What a SnoaL-like domain asks of an antibody: a walk through one design series

Our target is a SnoaL-like domain-containing protein from Rhodobacterales, and the binder is an antibody Fv, a VH paired with a VL. Every structure and ranking here is computed; nothing comes from a measured affinity, and whether any of these designs really binds is unknown.

Target: MTATDTFFSAWSKADDAARLAIIRDVVTDGCTYDDPRSQGILTGDAAIADYVGNFARMAVGASVVVVKTDLRGACERATIAFRMADGMEQTGKYFIDHDGDKITRMVGFVGTGADS

Starting design: VH: EVQLVESGGGLIQPGGSLRLSCAASGLTVSDYNMSWVRQAPGKGLEWVSVLSKKDKTNYAGSVKGRFTISRDNSKNTLYLQMNSLRAEDTAVYYCARGDDDGAMDVWGQGTTVTVSS VL: DIQMTQSPSSLSASVGDRVTITCRASQSIISYLNWYQQKPGKAPKLLIYAANTLESGVPSRFSGSGSGTDFTLTISSLQPEDFATYYCQQSPPGSPMTFGPGTKVDIK

Predicted starting complex, target first:
Amino acid sequence: MTATDTFFSAWSKADDAARLAIIRDVVTDGCTYDDPRSQGILTGDAAIADYVGNFARMAVGASVVVVKTDLRGACERATIAFRMADGMEQTGKYFIDHDGDKITRMVGFVGTGADS
Amino acid sequence: EVQLVESGGGLIQPGGSLRLSCAASGLTVSDYNMSWVRQAPGKGLEWVSVLSKKDKTNYAGSVKGRFTISRDNSKNTLYLQMNSLRAEDTAVYYCARGDDDGAMDVWGQGTTVTVSS
Amino acid sequence: DIQMTQSPSSLSASVGDRVTITCRASQSIISYLNWYQQKPGKAPKLLIYAANTLESGVPSRFSGSGSGTDFTLTISSLQPEDFATYYCQQSPPGSPMTFGPGTKVDIK
């Protein structure tokens, strides 16, 4: 499993300690996270884990998976599916910077980036 | 233009059944998460049911086991089968188109169901 | 289920007033919150989605803010056509979808 796969696996982890441990293992100390719903830039494993935890508690039974990823150097473009238990699905496109085996920056967008 | 038109409401006795229809034009029903939302007289909005574009269904607890959401793709129509009707089911029933974020951006004008002895 | 409350249940205001309506969720819903306007005898109309994003065609005097559990709809300068009932709604991934009880805005 890549760092990106591991990070998004935390989005379905209800246990706060397990989720933090997963995220801490794959992000740098100063890792930043920004998506349309974070309402600002989150910094550090604890802030990111708390935000992810809000999703995990809200979306019980969800499956969050990396559908596709493309790499160019240390930059990754990933398509993420947020599949809810009732069949609703949200898609995100993430741009992810790496430093070795760890993530340093994540920026998420709604949708696939295609025009409709 | 996008339009949803509900029909099938009426006056029914408790224990009775009705089927509501929501005819769509300007959109393909199976491409969207389609919901029924109701509003009792003088009351707020209550979500009733969703049929997702992935063919999953969900229901409010108050109607589970009595109501069934479905669609007929050949008629581009959403349905709500309502069985074992109760006085508290009296409401205007709206059909609504939802996006993946659950925002309901297209609504019909509603059809009225009255359950009374 | 995620319970939504709204405050106040009703208010009276004059044209030109700044109006603030609050919505509270029983647990964090992040920004998975929508706002609707409903006039008597009419279907609801989507105003704001994702807590703070205006739906196309909605006047800029409407704004939304908040995340987590506490959300606010603001009308910066109330207009005659804004007298209506306003509902918040939590949305997927929250399930089932639930609405707040509504806030009625009346002319003073």
């Amino acid at each position: 499993m890549t760092a990106t796969d591991t990070f998004f696996s935390a989005w379905s982890k209800a246990d706060d300690a397990a989720r933090l441990a997963i995220i801490r293992d794959v992000v740098t100390d100063g890792c930043t996270y920004d998506d349309p719903r974070s309402q600002g830039i989150l910094t550090g494993d604890a802030a990111i884990a708390d935000y992810v935890g809000n999703f995990a508690r809200m979306a019980v039974g969800a499956s969050v998976v990396v559908v596709k990823t493309d790499l160019r150097g240390a930059c990754e473009r990933a398509t993420i599916a947020f599949r809810m238990a009732d069949g609703m699905e949200q898609t995100g496109k993430y741009f992810i910077d790496h430093d070795g085996d760890k993530i340093t920056r994540m920026v998420g967008f709604v949708g696939t980036g295609a025009d409709s | 233009e996008v339009q949803l038109v509900e029909s099938g409401g009426g006056l029914i006795q408790p224990g009775g059944s009705l089927r509501l229809s929501c005819a769509a034009s300007g959109l393909t029903v199976s491409d969207y998460n389609m919901s029924w939302v109701r509003q009792a007289p003088g009351k707020g909005l209550e979500w009733v049911s969703v049929l997702s574009k992935k063919d999953k269904t969900n229901y409010a607890g108050s109607v589970k086991g009595r109501f069934t959401i479905s669609r007929d793709n050949s008629k581009n129509t959403l349905y709500l089968q309502m069985n074992s009707l109760r006085a508290e089911d009296t409401a205007v029933y709206y059909c609504a188109r939802g996006d993946d974020d659950g925002a309901m951006d297209v609504w019909g004008q509603g059809t009225t169901v009255t359950v009374s002895s | 289920d995620i319970q939504m409350t709204q405050s106040p249940s009703s208010l009276s205001a004059s044209v030109g007033d700044r109006v603030t309506i609050t919505c509270r969720a029983s647990q964090s819903i992040i920004s998975y919150l929508n706002w609707y306007q409903q006039k008597p005898g009419k279907a609801p109309k989507l105003l704001i989605y994702a807590a703070n994003t205006l739906e196309s065609g909605v006047p800029s005097r409407f704004s939304g803010s908040g995340s987590g559990t506490d959300f606010t709809l603001t009308i910066s300068s109330l207009q005659p056509e804004d007298f209506a009932t306003y509902y918040c709604q939590q949305s997927p991934p929250g399930s089932p979808m639930t609405f707040g009880p509504g806030t009625k805005v009346d002319i003073k």

Numbering runs sequentially along each chain. In the starting model, VH D101 forms a salt bridge with target R37, and the backbone of VH D100 hydrogen-bonds to target Q90. VH N33 and V50 rest on target M88, with VH K56 against target G87. On the VL side, I30 sits against target Y51, N54 and F55, while Y32 covers target R37 and M58. S31 also meets R37. VL P92 touches target M88, and VL P93 nestles among F55, M58, A59 and M84. Each mutant below is compared with the parent sequence, meaning the best design so far.

1. We begin with VH D101->L + VL I29->L + VL Y32->H. This mutant ranks far worse, so the parent sequence stays. In the parent, D101 pairs with target R37, I29 touches target M58, and Y32 lies over both. The mutant has no reliably modelled placement, so its new contacts can't be read. A likely contributor is the lost charge at 101: leucine cannot form a salt bridge with R37.

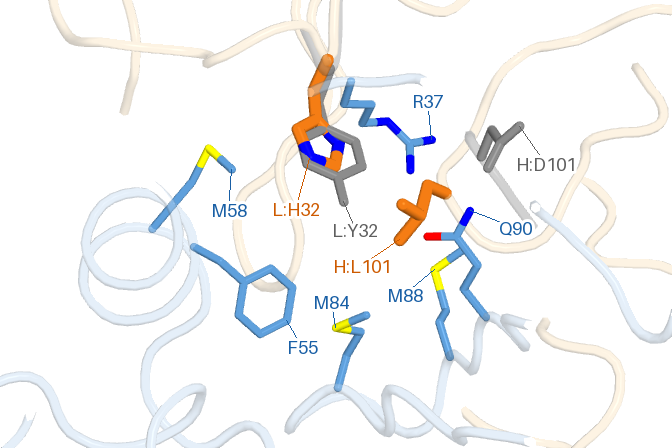
Close-up of VH D101->L and VL Y32->H near target R37, M58 and M88, with the old side chains gray, the new ones orange and the target's residues blue. These views use one predicted model apiece and draw its polar contacts as dashes; the text goes by what most predictions agree on, which may be fewer bonds.

2. The next mutant carries VH D99->N + VL S28->T + VL I30->N + VL S31->N. It is predicted to be strongly deleterious, and the parent is kept. I30 had been against target Y51, N54 and F55, and S31 against R37; D99 had no steady contact, and S28 only grazed the target. The model finds no dependable arrangement for the mutant. Perhaps polar asparagine suits the surface around F55 less well than isoleucine, though four edits moved together.

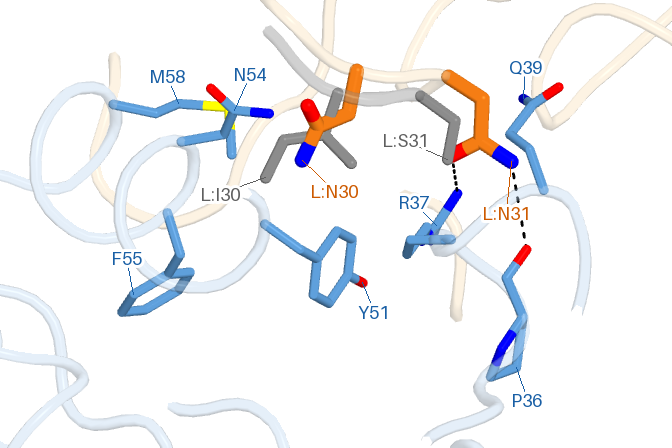
Close-up of VL S31->N and I30->N, with target R37, Y51, N54 and F55 among the residues drawn.

3. Now VH D101->P + VL Y32->L + VL S95->G. The predicted effect is sharply negative, and the parent sequence remains in place. The old D101 salt bridge to target R37 and the Y32 packing on R37 and M58 are both at stake, while S95 had only a glancing contact with target D86. The mutant's pose is too uncertain to interpret. As with leucine, proline at 101 removes the negative charge that faced R37, which probably hurts.

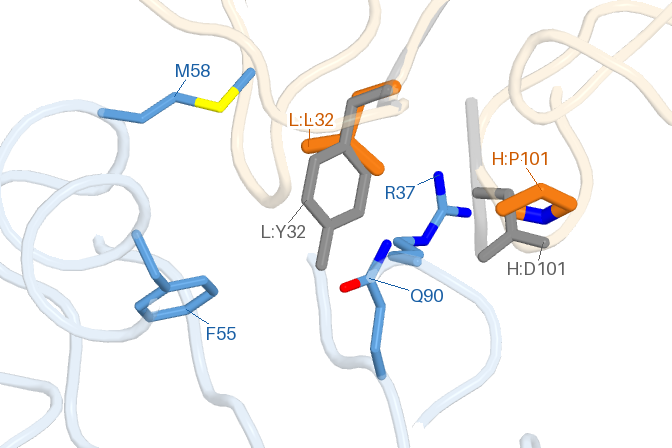
Close-up of VH D101->P and VL Y32->L laid onto the earlier design's pose, with target R37, F55, M58 and Q90.

4. Here the edits are VL I30->R + Y32->R + S95->D. The mutant is a far poorer predicted binder, so we return to the parent. Both arginines replace side chains that were packed on the target, I30 near F55 and Y32 on R37 and M58. No trustworthy new interface emerges. One plausible reason is charge: arginine at 32 would bring a second positive group towards target R37.

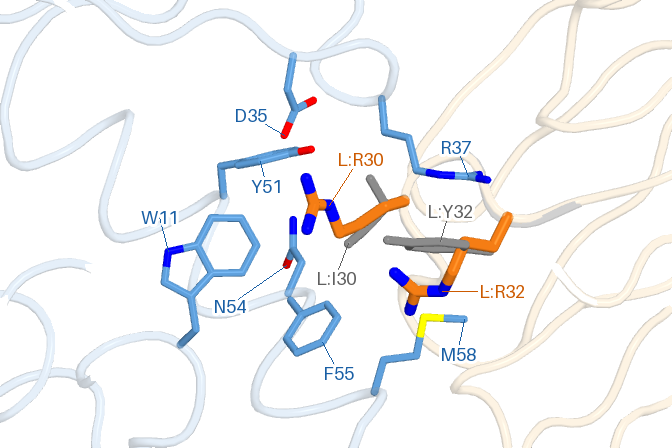
Close-up of VL I30->R and Y32->R laid onto the earlier design's pose, with target R37, Y51, F55 and M58 among the residues drawn.

5. This mutant combines VL I30->L + Y32->M + N52->H + S91->R. It ranks far worse, and the parent carries on. Leucine at 30 is still nonpolar, so lost greasiness there cannot be the explanation. Y32 had packed on target R37 and M58, whereas N52 and S91 made only light contact, with Q39 and M58. The binding arrangement is not confidently predicted. Methionine's lack of an aromatic ring at 32 may matter, but the group cannot be untangled.

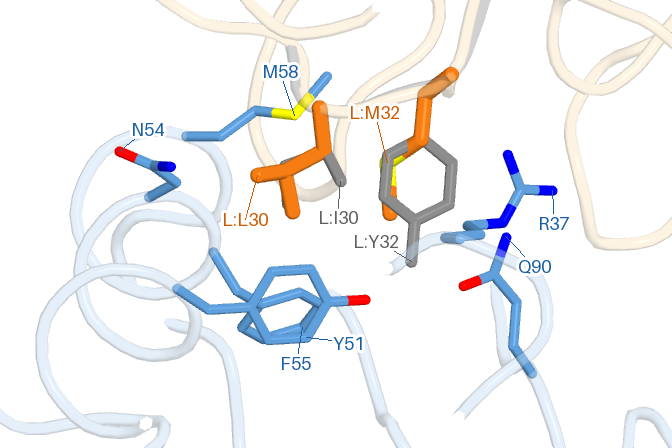
Close-up of VL I30->L and Y32->M laid onto the earlier design's pose, with target R37, Y51, F55 and M58 among the residues drawn.

6. We turn to VH D99->E + VH D100->S + VL S28->L + VL S95->P. The combination is predicted to be highly damaging, and the parent is unchanged. D100 reached target Q90 through its backbone, a bond that serine could in principle keep. The other three positions had slight or no steady contact. With no credible pose for the mutant, the contacts do not explain the size of the drop.

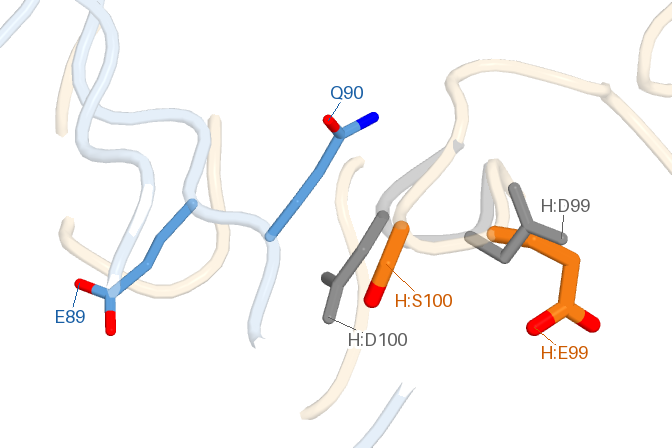
Close-up of VH D100->S and D99->E laid onto the earlier design's pose, with target E89 and Q90.

7. The edits are VH D100->E + VL T53->N + VL P92->F + VL M97->Q. The mutant ranks better and becomes the new parent sequence. E100 keeps the backbone bond to target Q90, while its side chain adds a hydrogen bond to the backbone of T91 and packs on T91 and G111. N53 bonds through its side chain to the backbone of target P36. F92 trades M88 for M58 and A59, Y32 gives up M58, and Q97 has no steady contact. The gain may come partly from the longer acid at 100 reaching more of the target, but no single edit earns the credit.

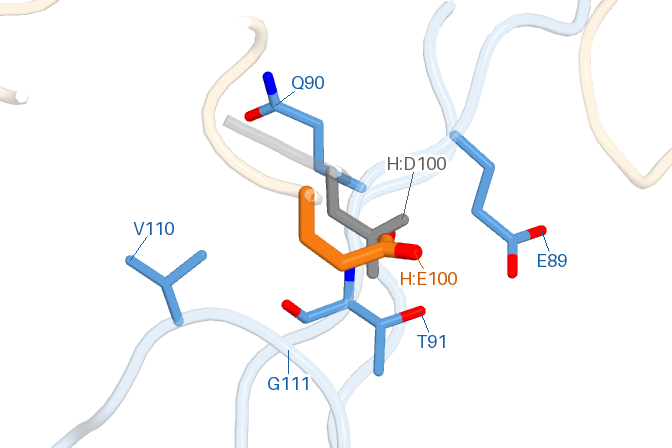
Close-up of VH D100->E with the old binder laid onto the new pose, showing target Q90, T91, V110 and G111 among the residues drawn.

8. On this new parent we try VH K53->E + VL S28->R + VL F92->L. The mutant ranks far worse and is set aside. F92 had packed on target M58 and A59; K53 and S28 had only brushed T91 and M58. The mutant's contacts cannot be assigned with any confidence. Leucine offers less surface than phenylalanine's ring, a possible cost at 92, although the two charge changes could equally be responsible.

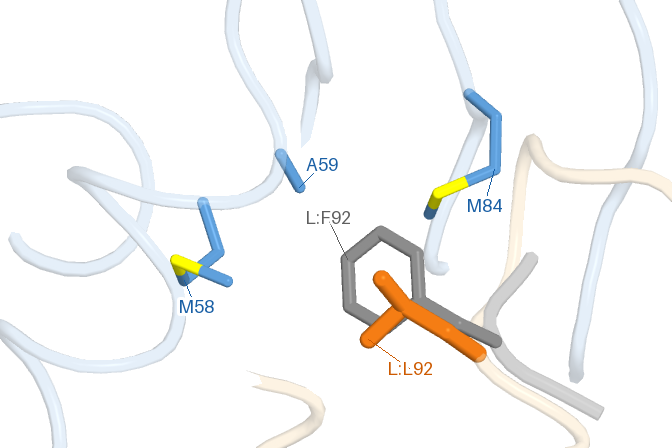
Close-up of VL F92->L, with target M58, A59 and M84.

9. Next come VH K56->H + VH R97->L + VL Y32->R. The predicted effect is strongly negative, and the parent from trial 7 stands. K56 had packed on target G87, R97 had skimmed S116, and Y32 had packed on R37. How the mutant would sit is unclear. Arginine at 32 again sets like charge towards R37, a reasonable suspect but not an isolated one.

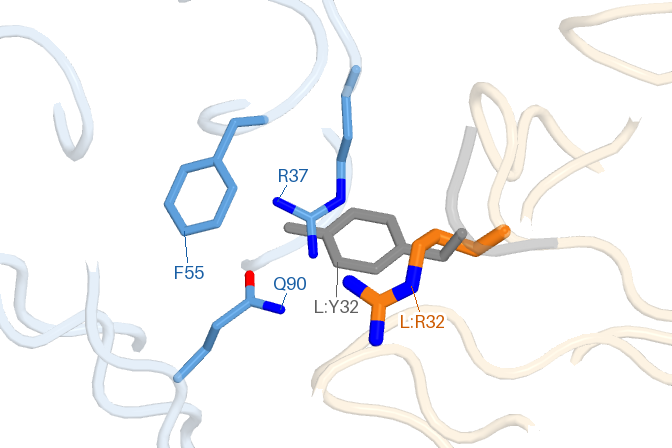
Close-up of VL Y32->R, with target R37, F55 and Q90.

10. The mutant has VH N58->H + VL P93->E + VL P96->S. It is a better predicted binder and becomes the parent sequence. H58 now hydrogen-bonds through its side chain to the backbone of target D86 and packs on D86 and M88, where N58 had barely reached. E93 loses P93's packing on M84 and Q90, and S96 has no steady contact. Nearby, the unedited VL S95 gains hydrogen bonds to D86 from both backbone and side chain. Histidine's larger ring probably helps at 58, but the three edits share the result.

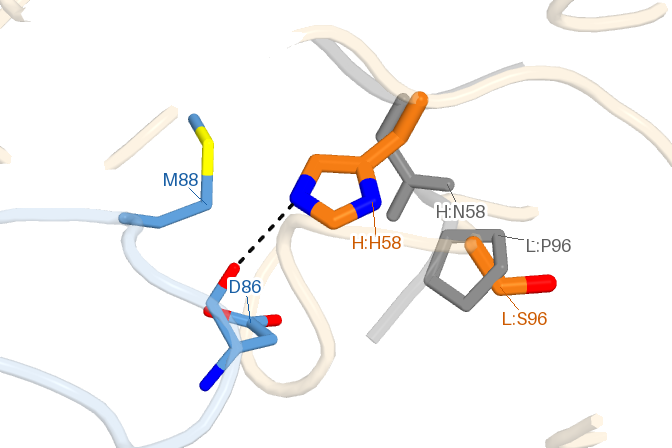
Close-up of VH N58->H and VL P96->S, with target D86 and M88.

11. We test VH E100->G + VH D101->T + VL S31->D + VL N52->G. This mutant ranks worse, though not drastically so, and the parent is retained. G100 forms backbone-to-backbone bonds with target T91 and G111 but loses E100's side-chain contacts. T101 still packs on V110, and its backbone bonds to R37 and Q90. D31 gains a salt bridge with R37, and VH K53 gains one with D115. G52 loses a faint touch on P36 and Q39. With so many gains, the contacts alone do not account for the decline.

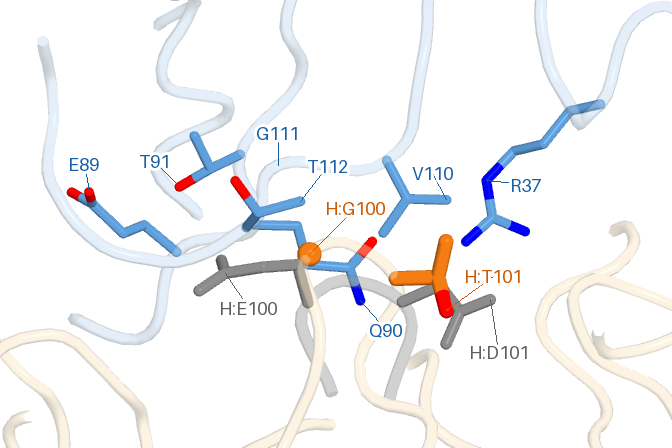
Close-up of VH E100->G and D101->T, with target R37, Q90, T91, V110 and G111 among the residues drawn.

12. The edits are VL S31->T + Y32->R + S95->V. The mutant is predicted to be severely deleterious, leaving the parent from trial 10 in place. S31 had bonded to target Q39 and packed on R37, Y32 had packed on R37, and S95 had held D86 by hydrogen bonds. None of these can be traced in the mutant, whose placement is unreliable. The repeated pairing of arginine 32 with target R37 fits a charge clash, with the other edits still in play.

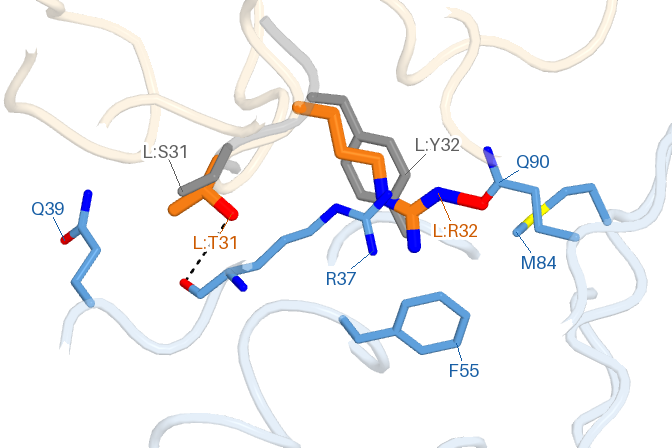
Close-up of VL Y32->R and S31->T, with target R37, Q39, F55, M84 and Q90.

13. Here we combine VH N33->D + K53->H + T57->I. The predicted effect is positive, and this mutant becomes the parent sequence. H53 packs on target E89 and T112, where K53 had only grazed T91. D33 still touches lightly, and I57 has no steady contact. Elsewhere in VH, the D31 backbone bonds to T112, the Y32 side chain bonds to the backbone of S116, and K54 packs on E89. E100 loses its side-chain bond to T91 and its packing on G111. Histidine's flat ring may suit this surface better than lysine's flexible chain.

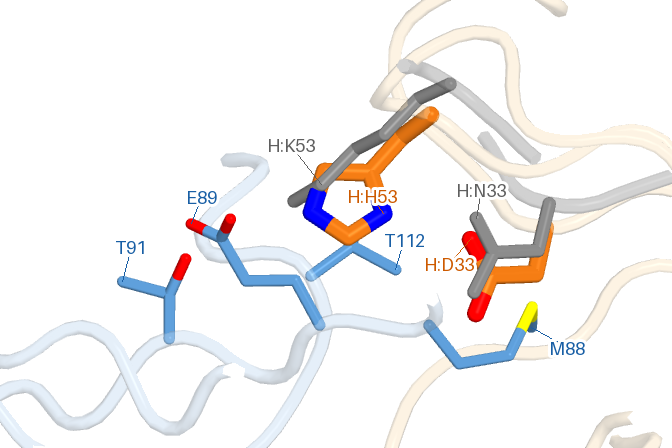
Close-up of VH K53->H and N33->D, with target M88, E89, T91 and T112.

14. This mutant carries VL S28->N + Y32->M + S95->N. It ranks far worse, so the parent from trial 13 is kept. S28 had packed on target M58, Y32 had both hydrogen-bonded to and packed on R37, and S95 had met D86 through a backbone bond and packing. The mutant yields no settled picture. Methionine lacks tyrosine's hydroxyl and ring, so it cannot replace that hydrogen bond, a likely but unisolated cost.

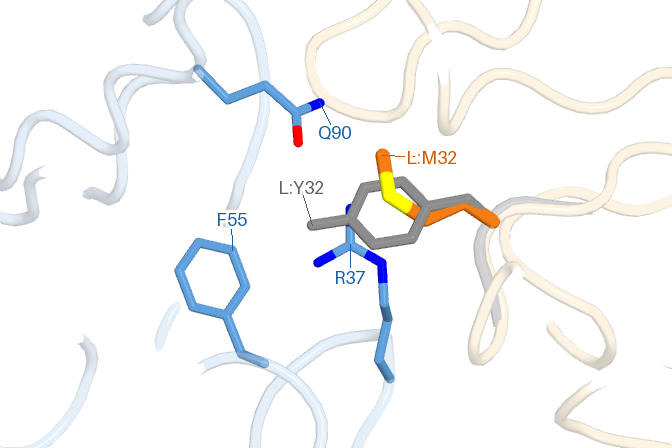
Close-up of VL Y32->M laid onto the earlier design's pose, with target R37, F55 and Q90.

The series ends with the mutant from trial 13 as the overall best, and it ranks far better than the starting design.

Final design: VH: EVQLVESGGGLIQPGGSLRLSCAASGLTVSDYDMSWVRQAPGKGLEWVSVLSHKDKIHYAGSVKGRFTISRDNSKNTLYLQMNSLRAEDTAVYYCARGDEDGAMDVWGQGTTVTVSS VL: DIQMTQSPSSLSASVGDRVTITCRASQSIISYLNWYQQKPGKAPKLLIYAANNLESGVPSRFSGSGSGTDFTLTISSLQPEDFATYYCQQSFEGSSQTFGPGTKVDIK

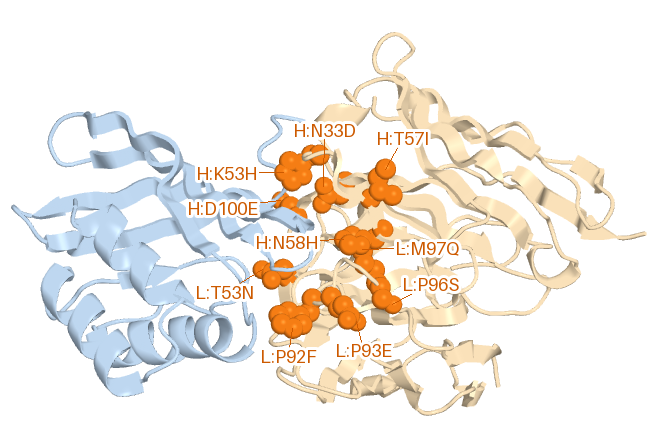
The whole final complex, with the target pale blue, the binder pale orange and the side chains that differ from the start shown as orange spheres.

So what does this target want? The predictions favor an acid at VH 101 facing target R37: leucine, proline and threonine all accompanied poorer rankings. They favor tyrosine at VL 32, where its ring and hydroxyl meet that same arginine. Leucine, histidine, methionine and arginine all failed there in company, and arginine also brings like charge.

Around target D86 and M88, histidine at VH 58 looks useful, supported by VL S95. Glycine, aspartate, proline, valine and asparagine at 95 all appeared in losing groups, so keeping serine is the cautious choice. Histidine at VH 53 suits target E89 and T112, while glutamate there came with a loss. At VL 92 a broad aromatic against target M58 is favored over leucine, and asparagine at VL 53 gives a polar hold on the P36 backbone.

VL I30 is best left alone: asparagine, arginine and even leucine came with large losses. Glutamate at VH 100 arrived with an improvement, but its side-chain contacts later faded, so its value is less certain. No edit was tested alone, so these remain predicted preferences, to be checked one change at a time.